# Mutating a minibinder for biphenyl 2,3-dioxygenase subunit beta

The target is bacterial biphenyl 2,3-dioxygenase subunit beta: MISPELEREVVTFLLREAELLDEGRYQEWLALLTEDVRYIVPVQVTGEVETEQEVSMNHLDEDRASLELRIRRLETPYAWAERPRSRTRHFLSNIRVYPGERADEVLVRSNLLLVRSRGDDSQAEWISGERQDLLRRVNGEWRLARRVVVLDHSVVPVRSLSMLL

The starting binder: MKRFEELSEEEKEEVRNKIKNGIQEILDRLGYGEKATIKAEFDGDQIATFIYIKDGRRPVMYFFDDPDEEYIKQNLSLLEEFLAKR

All structures and outcomes here are computed rather than measured, with each effect judged by comparing modelled interfaces.

## Trial 1

The binder's loop residue Asp65 contacts target Arg73, Tyr78, Arg83 and Arg85, while its Asp66 contacts target Tyr78 and Arg83. What happens with asparagine in place of Asp65 and threonine in place of Asp66?

Prediction: The calculation disfavors the pair, so the starting binder stays. Both positions lose their salt bridges, suggesting that this arginine-rich patch prefers negative charge.

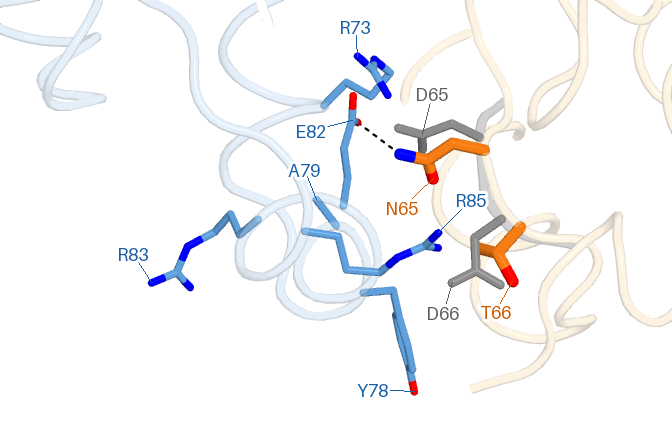
Asn65 and Thr66 near target Arg73, Arg83 and Arg85, with old side chains gray, new ones orange and target residues blue. Throughout, dashed lines are the polar contacts of just the one model drawn; some don't hold up in repeat predictions, and the text doesn't count them.

## Trial 2

What about lysine in place of Gln46, which grazes target Arg159 and Ser162, and asparagine in place of Glu81, which salt-bridges target Arg72?

Prediction: Modelled binding hardly changes, and neither mutation is kept. Lys46 rests against target Arg159 and Ser162 but approaches the like-charged Arg116, while Asn81 loses the bridge. Gains and losses may cancel.

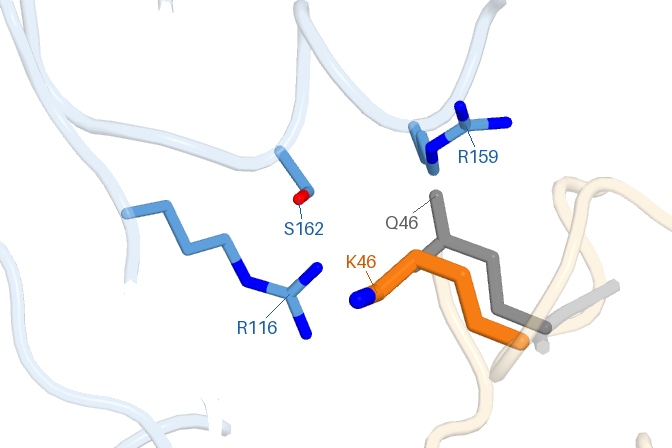
Lys46 near target Arg116, Arg159 and Ser162.

## Trial 3

The binder's Pro67 brushes target Arg83, and its helical Tyr71 lies against target Thr76, Pro77 and Tyr78. How do threonine in place of Pro67 and lysine in place of Tyr71 fare?

Prediction: This variant is predicted to bind worse and is dropped. Lys71 retains only target Tyr78, and the binder's aspartates lose bridges to target Arg83 and Arg85. Added positive charge or a looser loop could be responsible.

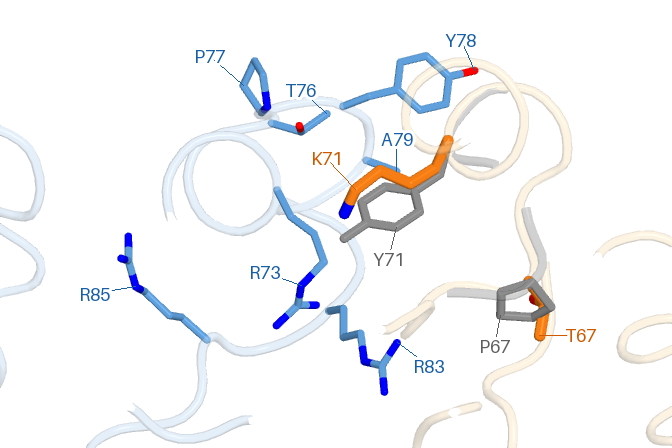
Thr67 and Lys71 with target Thr76, Pro77, Tyr78 and Arg83.

## Trial 4

From a binder strand, Phe63 reaches target Arg73, Val158, Leu161 and Ser162. What follows from leucine in place of Phe63, plus methionine in place of Glu81, the partner of target Arg72?

Prediction: Predicted binding worsens, so both are discarded. Leu63 loses target Val158 and Leu161, and Met81 makes no lasting contact. Since trial 2 tolerates losing Glu81, the smaller side chain at 63 is the likelier cause.

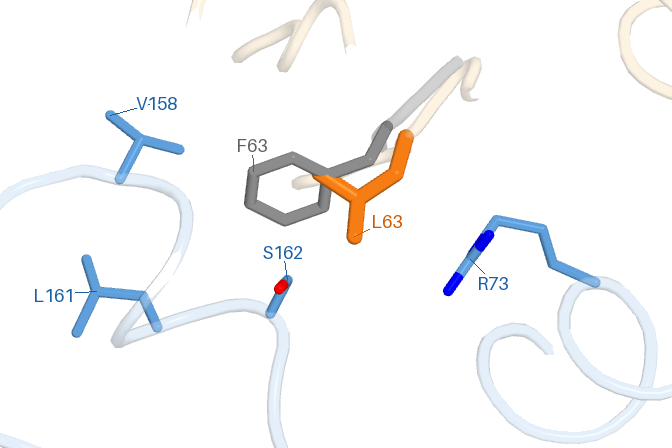
Leu63 with target Arg73, Val158, Leu161 and Ser162.

## Trial 5

The binder's loop residue Arg58 touches target Asp61 near Arg38, and its helical Leu78 touches target Arg72. What do threonine in place of Arg58 and isoleucine in place of Leu78 do?

Prediction: They are strongly disfavored by the calculation and dropped. The binder cannot be placed reliably, so contacts offer no explanation.

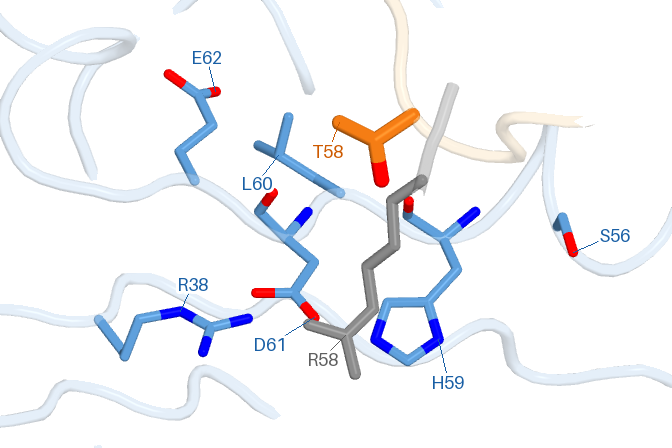
Thr58, overlaid on the earlier design's pose, near target Arg38 and Asp61.

## Trial 6

The binder's Arg3 salt-bridges target Asp120, its Lys39 touches target Met57, and its Arg58 touches target Asp61. What results from lysine in place of Arg3, valine in place of Lys39 and glutamine in place of Arg58?

Prediction: The trio is predicted to bind worse and is set aside. Val39 and Gln58 keep those contacts, but Lys3 loses the bridge, a possible cause.

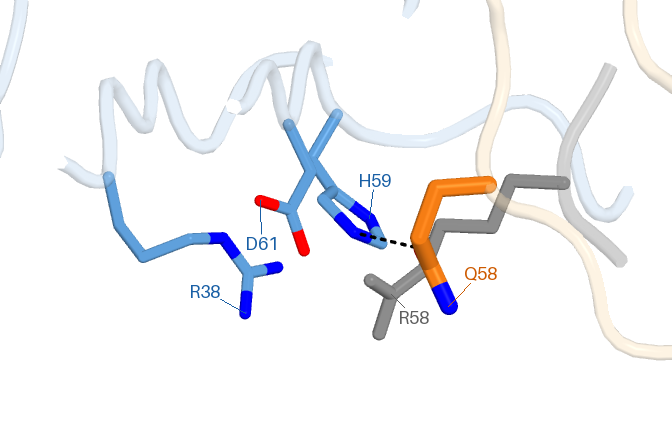
Gln58 near target Arg38, His59 and Asp61.

## Trial 7

How does the binder respond to isoleucine in place of Tyr52, on a strand against target Met57, and tyrosine in place of Asp65, which bridges to target Arg73 and Arg85?

Prediction: Computed binding is far worse, and neither stays. Ile52 keeps target Met57 and adds Gln53. Tyr65 hydrogen-bonds to target Arg73 but forms no salt bridge, again suggesting that charge matters here.

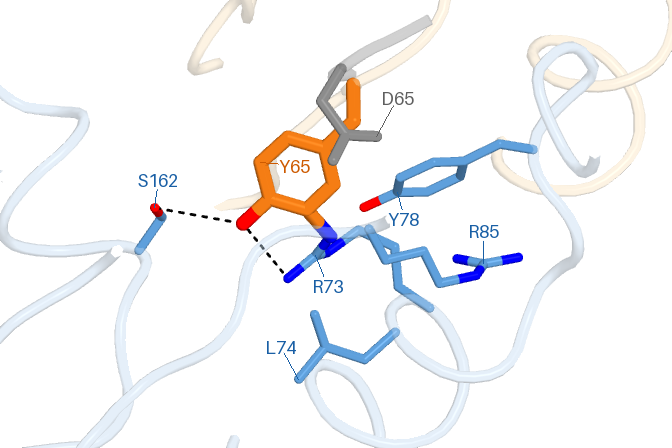
Tyr65 with target Arg73, Tyr78, Arg85 and Ser162.

## Trial 8

What comes of asparagine in place of Asp68, which touches target Ala79, and aspartate in place of Asn75, which skims target Arg73 and Thr76?

Prediction: The calculation is roughly indifferent, leaving the best design so far unchanged. Asn68 loses its contact. Asp75 hydrogen-bonds to target Tyr78 while binder Asp65 lets go of it, perhaps an even trade.

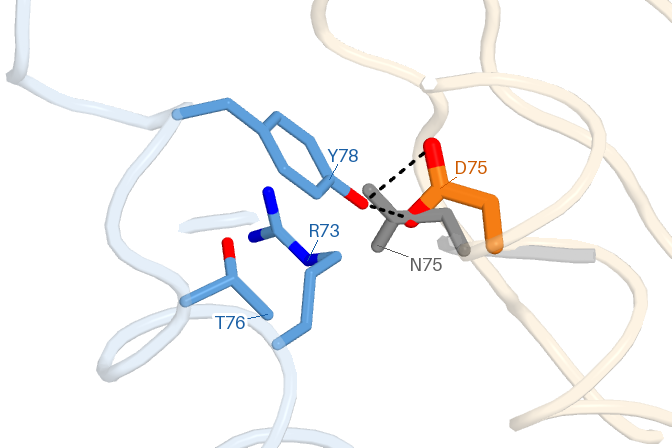
Asp75 near target Arg73, Thr76 and Tyr78.

## Trial 9

On the binder's second helix, Tyr71 covers target Thr76 through Tyr78, while Asn75 scarcely reaches the target. What happens with asparagine in place of Tyr71 and histidine in place of Asn75?

Prediction: Favored by the calculation, this becomes the best design so far. Asn71 hydrogen-bonds to the backbone of target Pro77, and His75 settles against target Arg73 and Thr76. Either the polar bond or histidine's broader surface may help.

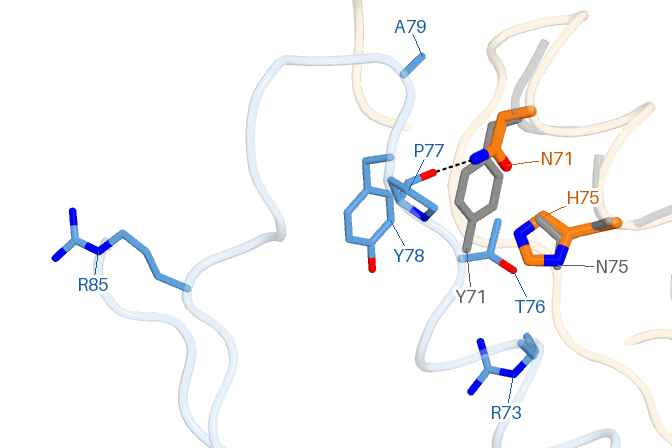
Asn71 and His75 with target Arg73, Thr76 and Pro77.

## Trial 10

The binder's Arg3 now contacts target Arg118 and Asp120, and its Asp65 contacts target Arg73 and Tyr78. How do asparagine in place of Arg3 and valine in place of Asp65 fare?

Prediction: The design is predicted to bind worse and is dropped. Val65 still touches target Tyr78, but both positions lose salt bridges, which probably explains the decline.

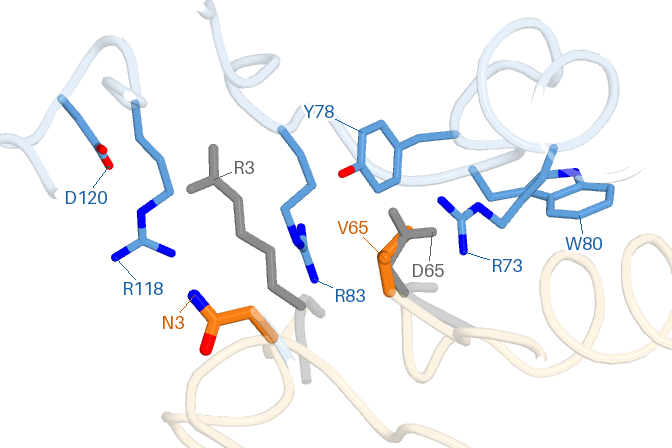
Asn3 and Val65 with target Arg73, Tyr78, Arg118 and Asp120.

## Trial 11

What about tryptophan in place of Phe63, amid target Arg73, Val158, Leu161 and Ser162, with isoleucine in place of Leu78, beside target Arg72?

Prediction: This pair is predicted to bind better and is carried forward. Trp63 adds target Arg70 and hydrogen-bonds to the backbone of target Val158, while Ile78 adds target Thr76. The larger ring and its hydrogen-bond donor plausibly suit this site, though either mutation could contribute.

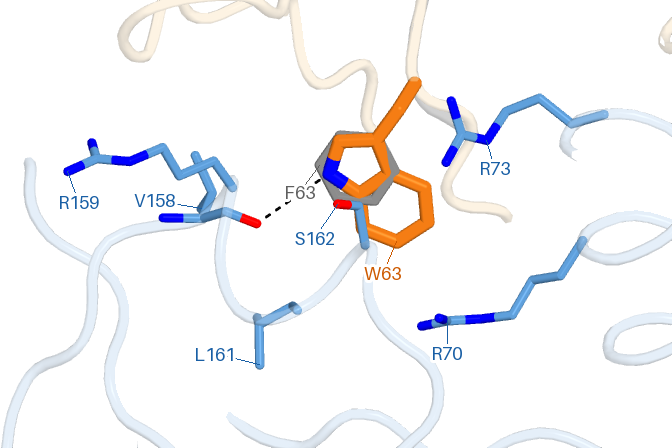
Trp63 with target Arg70, Arg73, Val158 and Leu161.

## Trial 12

The binder's Tyr62 leans on target Leu69 and Arg73, and its Trp63 reaches target Arg70 and Val158. What follows from phenylalanine in place of both Tyr62 and Trp63?

Prediction: The calculation strongly disfavors this, so both are undone. Phe62 keeps its neighbors, whereas Phe63 loses target Arg70 and the backbone hydrogen bond. That points toward tryptophan's value, though tyrosine's hydroxyl may also matter.

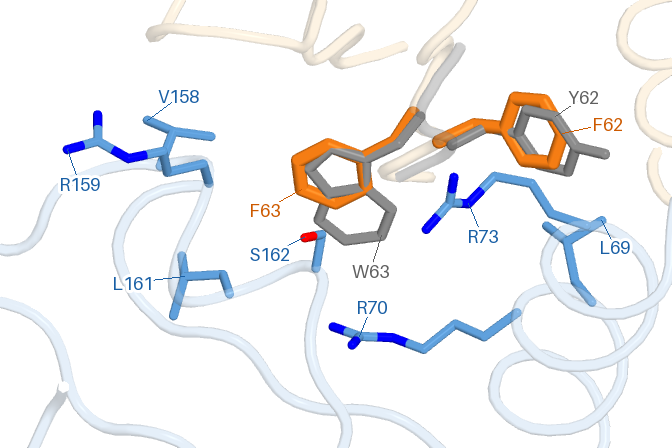
Phe62 and Phe63 with target Leu69, Arg70, Arg73 and Val158.

## Trial 13

In the binder's strands, Thr49 has no stable target partner, Phe50 touches target Met57 and Val158, and binder Met61 touches target Leu60. What results from valine in place of both Thr49 and Phe50, with histidine in place of Met61?

Prediction: Modelled binding improves, and all three are kept. His61 still meets target Leu60, neither valine makes lasting contact, and binder Asp43 loses its bridge to target Arg159. These contacts do not explain the gain.

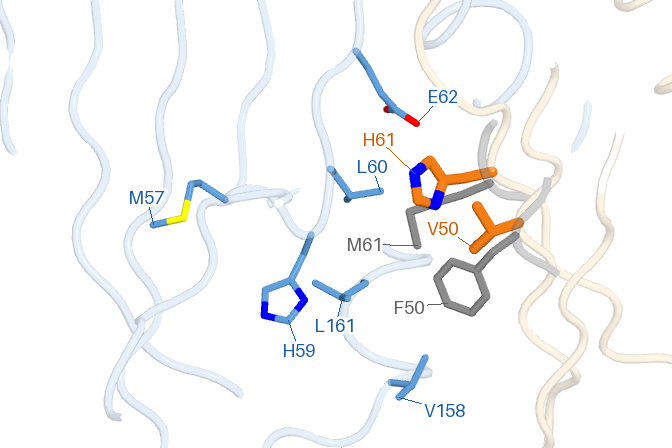
Val50 and His61 with target Met57, Leu60 and Val158.

## Trial 14

The binder's helical Arg16 lacks a regular target contact, while its Arg58, near target Arg38, now bonds with target Asp63 and the Asp61 backbone. What do isoleucine in place of Arg16 and proline in place of Arg58 do?

Prediction: Binding is expected to stay about level, and neither is adopted. Pro58 merely touches target Asp61. Reduced repulsion and a bridge from binder Asp66 to target Arg83 may offset the lost bonds.

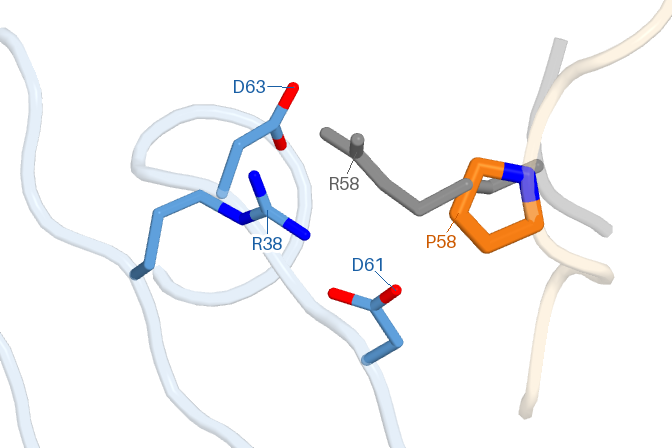
Pro58 near target Arg38, Asp61 and Asp63.

## Trial 15

What comes of phenylalanine in place of Ile78, against target Arg72 and Thr76, and aspartate in place of Glu81, bridged to target Arg72?

Prediction: The variant is predicted to bind far worse and is discarded. Phe78 trades target Thr76 for Leu69, and binder Asp81 and Arg58 are left without salt bridges. The bulkier ring may shift the helix, and the shorter acid may not reach.

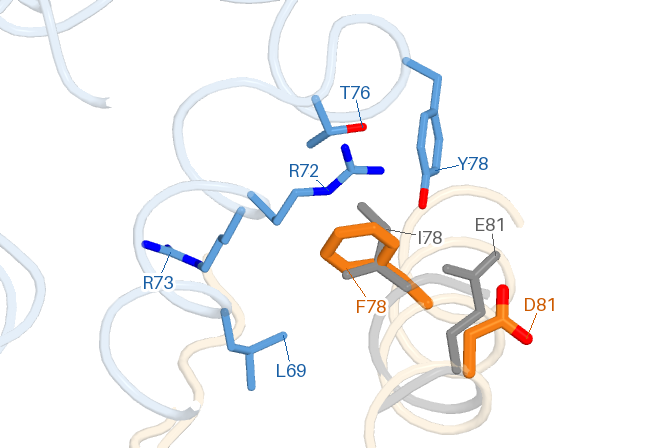
Phe78 and Asp81 with target Leu69, Arg72 and Thr76.

## What the predictions favor

The overall best design, from trial 13, is predicted to bind far better than the start: MKRFEELSEEEKEEVRNKIKNGIQEILDRLGYGEKATIKAEFDGDQIAVVIYIKDGRRPVHYWFDDPDEENIKQHLSILEEFLAKR

It carries Val49, Val50, His61, Trp63, Asn71, His75 and Ile78, and its interface is modelled confidently.

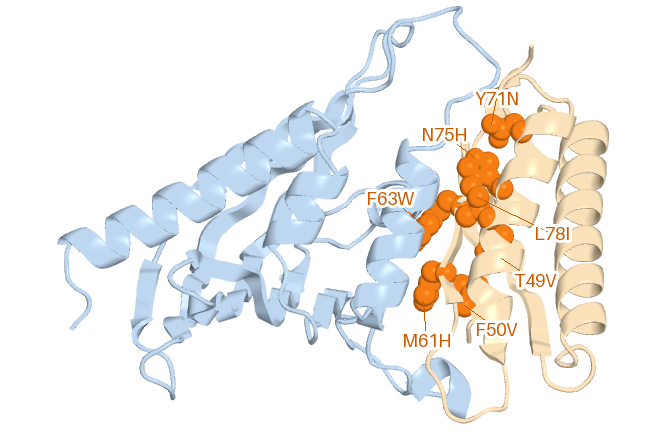
The final complex, with the target pale blue, the binder pale orange and side chains that differ from the start as orange spheres.

Because mutations come in groups, individual preferences are inferences. The predictions favor aromatic Tyr62 and Trp63 on the binder's strand, against target Leu69, Arg70, Arg73 and Leu161. Beside them, they favor an acid at binder position 65, facing target Arg73. Along the binder's helix, polar Asn71, ring-bearing His75 and branched Ile78 suit the target stretch from Arg72 to Pro77. Binder Arg3 seems worth keeping for its bridge to target Asp120.

The calculation disfavors combinations that neutralize binder position 65, shrink 63, put lysine at 71, or pair a bulky ring at 78 with a shorter acid at 81.